The target was a bacterial DUF3301 domain-containing protein, or possibly one domain of it.

Target sequence: MSYSTLNLLLLLMLVAWFWRDSLKVREVAIRISRSSCQSHGVQFLDQTVALHRLGVRWLRSGPKLRRVYAFDYSLEGSGRRTGYLVMLGMHNVSLHMDIPQPPQPPAEPSEQQQD

Starting nanobody (VHH): QVQLQESGGGLVQAGGSLRLSCAASGRTFSINSYGWYRQAPGKEREFVATINSGGRTDYADSVKGRFTISRDNAKNTVYLQMNSLKPEDTAVYYCAANDLPFDDVPPRDEEMYDYWGQGTQVTVSS

The predicted pose of the binder on its target:
């Protein structure tokens, strides 16, 4: 068995592992993004979930892959916006969405159309 | 890679002022936002201030009106002007940066920041 054949086999195994790990993490990211959009009352655009950044974060437990996913969502009447979520390994450690204004208290829920 | 180096920390009396600087080096063209965080002994690190590439800022309520964040893109440096210092402002102050293109004000969540400095000690005596 040549060293070139062994090196190629090792490379293919590494690529296969990374591909499968990335698929698993992406499915988790889609689920989290969808849940966040539902809880904020915005429309999730699930075909837009894409890896925006790939990095490594050195932790006490060793290096972990850090993936930042971008996802798009639709606001009522405001159009499309982009949110970000950070995955550290298989865990979501942060999520950010630009929601322009929090809901006002329901004390005056549009009873008046006056300025 | 981006490296951040804080400076300007020290001892100051209550009511005094101090200006922190954070110089960025390396691949600084990719930096979008800077932030300042602080950690008092025995406490968790907390958000202080953030600034995006367009100059939009956000401040923690505890420092609003007393601290001002600013940046000089030509020098790749971010500043924190701290006025009316109180003993509870005593902490190690950390500079942070990221390269994510946020649509509006940068997030307060420290997990959105990839690059961190070593910290500079600020001590406010009464």
């Amino acid at each position: 068995m040549s060293y070139s054949t062994l090196n190629l086999l090792l490379l293919l195994m590494l690529v296969a592992w990374f591909w499968r790990d990335s698929l698993k993490v992406r499915e988790v990211a889609i689920r989290i993004s969808r849940s966040s959009c539902q809880s904020h009352g915005v429309q999730f655009l699930d075909q837009t979930v894409a890896l925006h950044r790939l990095g490594v974060r050195w932790l006490r437990s060793g290096p972990k892959l850090r993936r930042v996913y971008a996802f798009d969502y639709s606001l009522e009447g405001s159009g499309r916006r982009t949110g970000y979520l950070v995955m550290l390994g298989m865990h979501n450690v942060s999520l950010h969405m630009d929601i322009p204004q929090p809901p006002q208290p329901p004390a005056e829920p549009s009873e008046q159309q006056q300025d | 890679q981006v490296q951040l180096q804080e400076s300007g920390g020290g001892l100051v009396q209550a009511g005094g002022s101090l200006r922190l600087s954070c110089a960025a080096s390396g691949r600084t063209f990719s930096i979008n936002s800077y932030g300042w965080y602080r950690q008092a002994p025995g406490k968790e690190r907390e958000f202080v201030a953030t600034i995006n590439s367009g100059g939009r800022t956000d401040y923690a309520d505890s420092v609003k009106g007393r601290f001002t964040i600013s940046r000089d893109n030509a020098k790749n440096t971010v500043y924190l002007q701290m006025n009316s210092l109180k003993p509870e402002d005593t902490a190690v102050y950390y500079c942070a940066a990221n390269d994510l293109p946020f649509d509006d004000v940068p997030p307060r969540d420290e997990e959105m920041y990839d690059y961190w400095g070593q910290g500079t000690q600020v001590t406010v005596s009464s």

The site lay mostly on the target's strands, which offered positive charges (R53, R57, R66, R81), the aromatic Y84 and a stretch from V93 to H96 that led into a loop containing D98. The nanobody engaged it through its CDR3 loop. Nothing was measured in a lab: both the structures and the effects of mutations were computed predictions. Each design was made from, and compared with, the best one so far, called the template.

What D109L did, basically, was reduce predicted binding. The binder's D109 had made a hydrogen bond to the target's S94, which a leucine side chain cannot do. That may explain the drop, although the variant could not be placed reliably on the target.

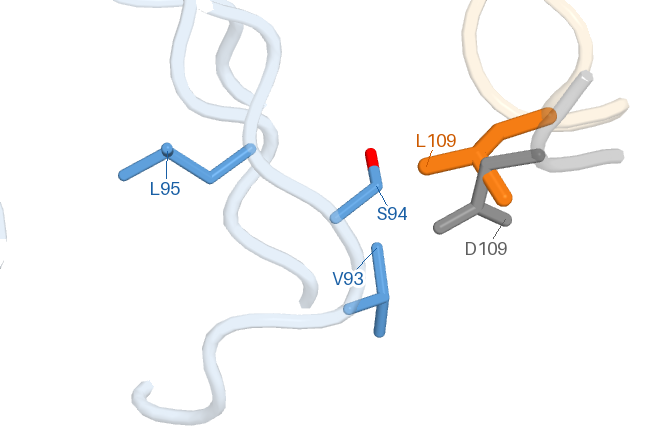
D109L is shown near the target's V93, S94 and L95, with the old side chain gray, the new one orange and target residues blue. Dashes in these pictures mark polar contacts in a single prediction; the text follows the consensus of the predictions, so the two can differ.

For the L100H variant, predicted affinity fell relative to the template. The binder's L100 had rested against the target's V68. The new complex was too uncertain to interpret, but a polar ring plausibly suited that nonpolar neighbor less well.

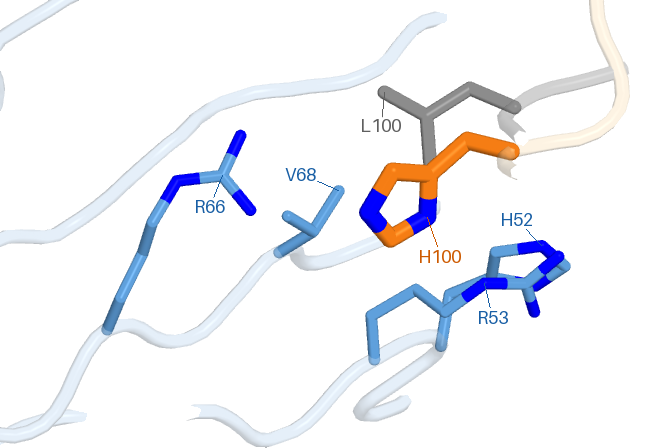
L100H is laid onto the template's pose beside the target's H52, R53, R66 and V68.

Benchmarked against the template, L100V ranked lower for predicted binding. Valine kept the position hydrophobic, but it is shorter and branches closer to the backbone. Leucine's reach or shape may therefore have mattered, though no dependable pose emerged to check this.

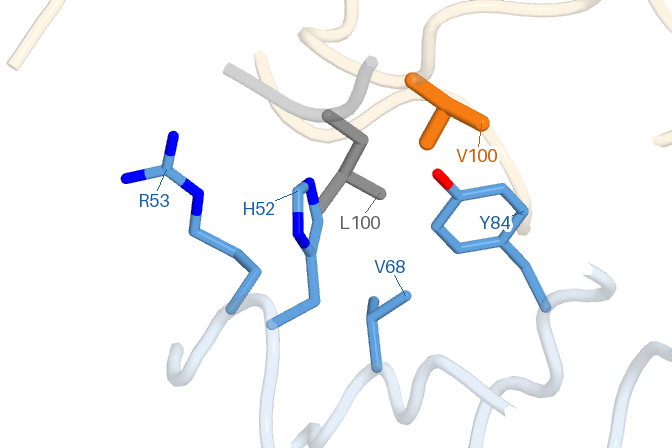
L100V is shown with the target's H52, R53, V68 and Y84.

What V105T did was boost predicted binding greatly. Valine had only grazed the target's H96, whereas T105 made backbone hydrogen bonds to H96 and D98 and a hydrogen bond to the backbone of I99. Threonine is about the size of valine but carries a hydroxyl, which probably helped seat CDR3 along this polar backbone.

The surrounding contacts shifted too. The binder's D104 gained a salt bridge with the target's R81 and packed against its P100. The binder's F102 replaced D103 in packing against the target's D98, and L100 lost touch with the target's V68. This design became the template.

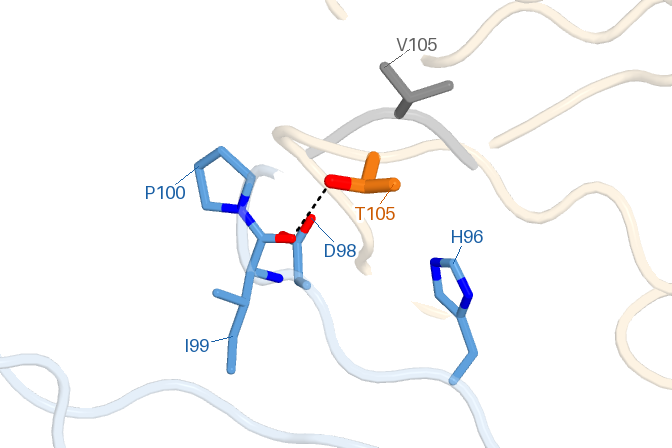
V105T is shown by the target's H96, D98, I99 and P100, with the old binder laid onto the new pose.

For M112A, modelled affinity fell sharply. The binder's methionine had lain across the target's V86, S94, L95 and H96. The variant gave no trustworthy pose, but alanine's single methyl group presumably left much of that patch uncovered.

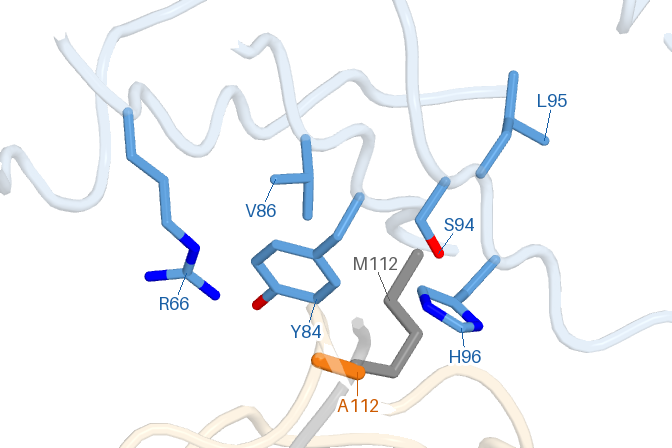
M112A is shown among the target's R66, Y84, V86, S94, L95 and H96.

Against the template, L100D ranked far lower for predicted binding. The binder's L100 now leaned on the target's Y84. Burying a carboxylate against an aromatic ring is generally costly, a likely reason here, although the variant's placement was uncertain.

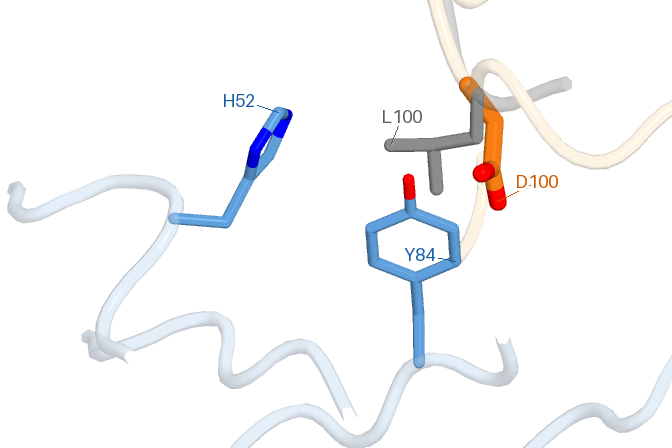
L100D is laid onto the template's pose next to the target's H52 and Y84.

The effect of L100A was to reduce predicted binding. Alanine still touched the target's Y84, and the binder's D99 and Y115 gained hydrogen bonds to the target's H52 and R53, respectively. These apparently did not make up for the smaller hydrophobic side chain.

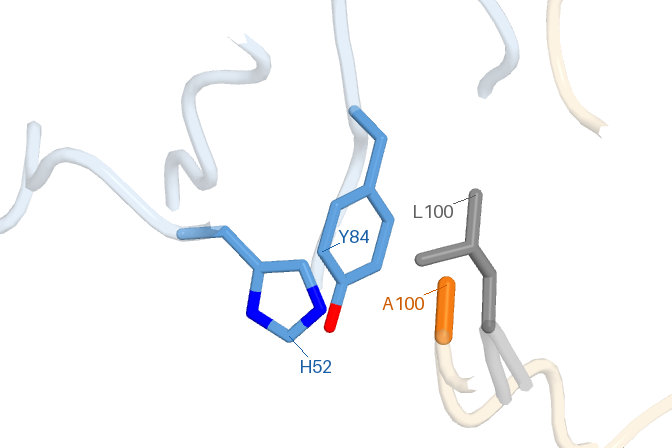
L100A is shown beside the target's H52 and Y84.

With E111A, expected affinity for the target dropped. The binder's glutamate had formed salt bridges with the target's R57 and R66 and packed against V93 and S94. Alanine kept only a backbone hydrogen bond to R66, suggesting that the side chain's charge, its packing or both had contributed.

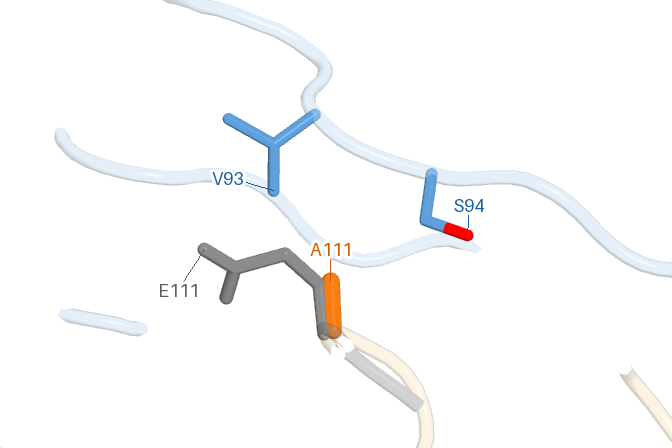
E111A is shown by the target's V93 and S94, with the old binder laid onto the new pose.

Compared with the template, D103K ranked higher for predicted binding. The binder's aspartate had sat close to another negative charge, the target's D98. Lysine removed that pairing, kept the backbone hydrogen bond to D98 and packed against the target's R81, despite their shared positive charge. The binder's R56 and D104 also gained contacts with the target's Q101 and I99, respectively. Relief near D98 and the added packing may have outweighed the new repulsion. The template became D103K + V105T.

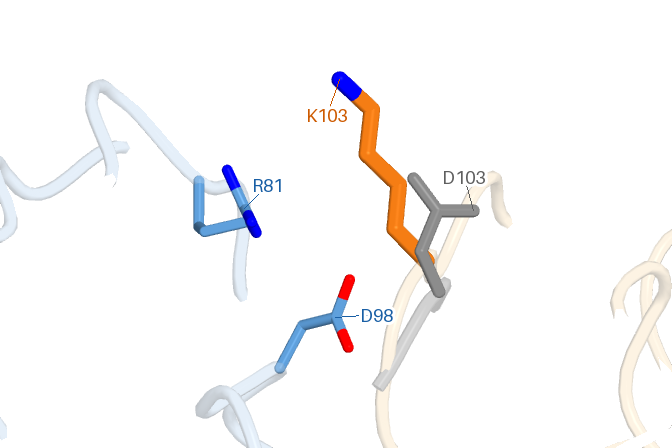
D103K is shown by the target's R81 and D98, with the old binder laid onto the new pose.

What E111N did was weaken modelled binding. Asparagine retained the backbone hydrogen bond to the target's R66 and the contact with V93, but neither salt bridge. The binder's T105 also lost hydrogen bonds to the target's H96 and D98. Together with E111A, this pointed to a preference for negative charge at binder position 111.

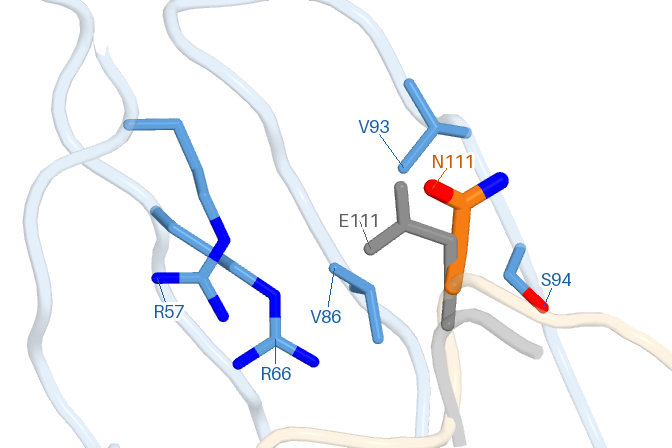
E111N is shown with the target's R57, R66, V86, V93 and S94.

For D99L, predicted affinity declined. The binder's aspartate had formed a salt bridge with the target's R53, while leucine hardly reached that arginine. Losing the charge pair was the likeliest cause, though some packing elsewhere disappeared too, including that of the binder's M112 against the target's Y84.

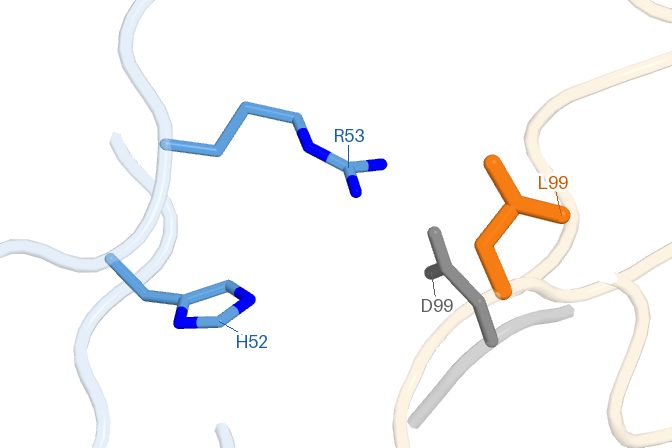
D99L is shown near the target's H52 and R53.

Benchmarked against the template, M112S ranked far lower for computed binding. Here the binder's methionine had covered the target's Y84, S94, L95 and H96. No reliable arrangement was found for the variant, but serine, like alanine, was probably too small to fill that space.

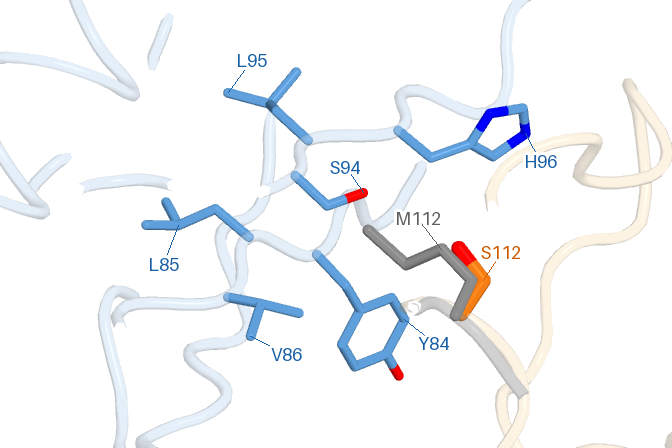
M112S is laid onto the template's pose among the target's Y84 to V86 and S94 to H96.

What M112H did was lower predicted binding. Histidine touched the same target residues as methionine and added a hydrogen bond to S94, so the contacts did not explain the loss. Its bulk may be why it suffered less than the small replacements.

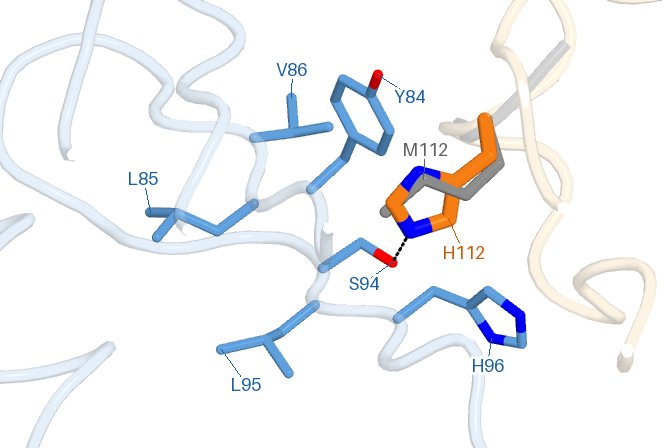
M112H is shown with the target's Y84 to V86 and S94 to H96.

For D104K, modelled affinity fell relative to the template. Lysine kept the backbone hydrogen bond to the target's D98 and removed a like-charge pairing there, but it turned the salt bridge with the target's R81 into a meeting of positive charges. The same swap had helped at binder position 103, perhaps because that aspartate had no salt bridge to lose.

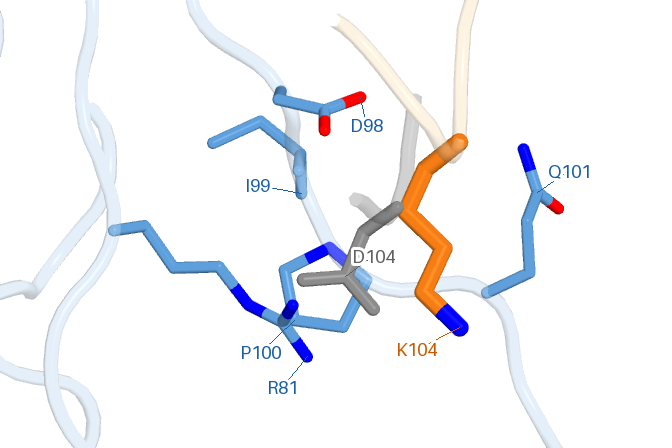
D104K is shown near the target's R81 and D98 to Q101.

Set against the template, P106V ranked higher for predicted binding. Both side chains merely brushed the target's H96, so the benefit was probably indirect. The binder's T105 gained a hydrogen bond and packing with the target's D98, and its D99 gained a hydrogen bond to the target's H52. Some contacts were lost, including T105's backbone bond to H96. Removing proline's ring may have let CDR3 settle differently. The mutation was carried into the template.

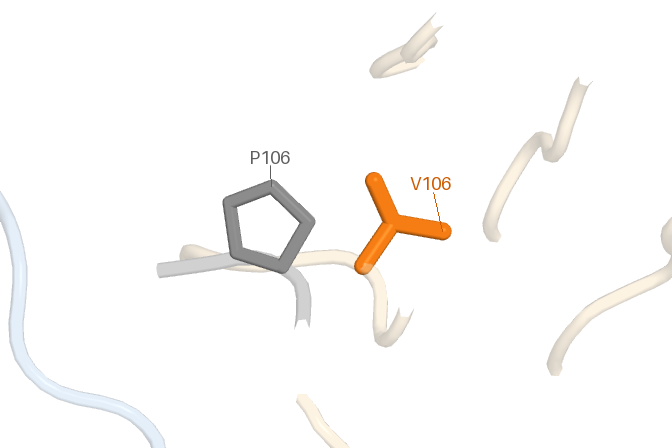
P106V is shown with no target residue close enough to be drawn.

What V106Q did, basically, was leave predicted binding about as it was. Glutamine also only skimmed the target's H96. That such different side chains fared alike suggested that the earlier gain came from removing proline. The template kept valine.

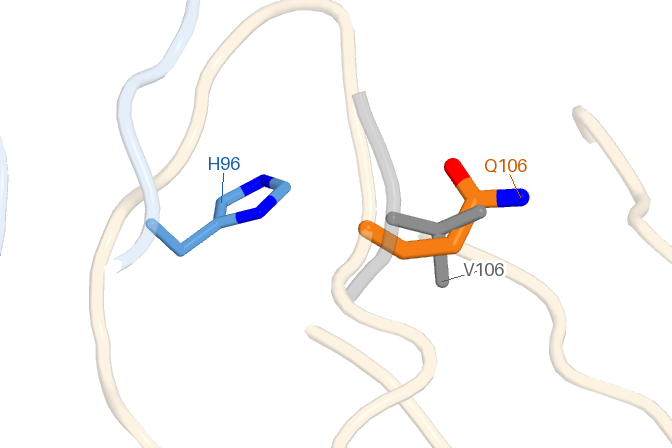
V106Q is shown beside the target's H96.

The best design overall was D103K + V105T + P106V. It ranked far above the start for predicted binding, and its interface was modelled with moderate confidence.

Final sequence: QVQLQESGGGLVQAGGSLRLSCAASGRTFSINSYGWYRQAPGKEREFVATINSGGRTDYADSVKGRFTISRDNAKNTVYLQMNSLKPEDTAVYYCAANDLPFKDTVPRDEEMYDYWGQGTQVTVSS

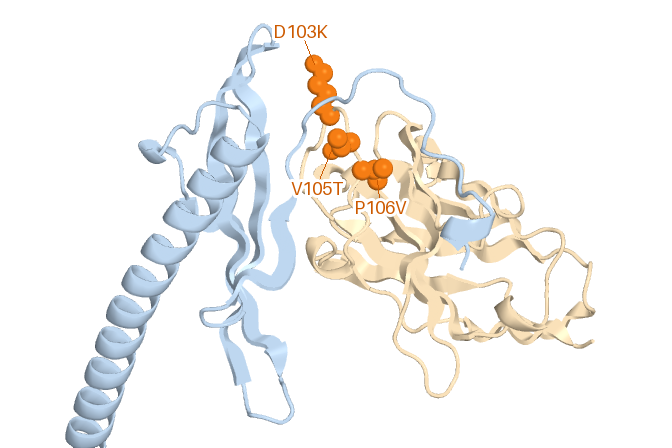
The final complex is shown with the target pale blue, the binder pale orange and the side chains of D103K + V105T + P106V as orange spheres.

Against this target, the predictions favored a CDR3 that combined hydrophobic packing with well-placed acids. On the binder, that meant leucine at 100 against the target's Y84, and methionine at 112 across the target's Y84 and S94 to H96. It also meant acidic side chains at 99, 104 and 111, facing the target's R53, R81 and the R57 and R66 pair, respectively, and aspartate at 109 to bond with the target's S94. Near the target's loop, the preferred binder residues were lysine at 103, threonine at 105 for hydrogen bonding, and valine or glutamine in place of proline at 106. The binder's P101, F102, P107, D114 and Y115 also made contacts but were never varied. The predictions argued most strongly against a small residue at 112, an acid at 100 or valine at 105, and also against giving up an existing salt bridge.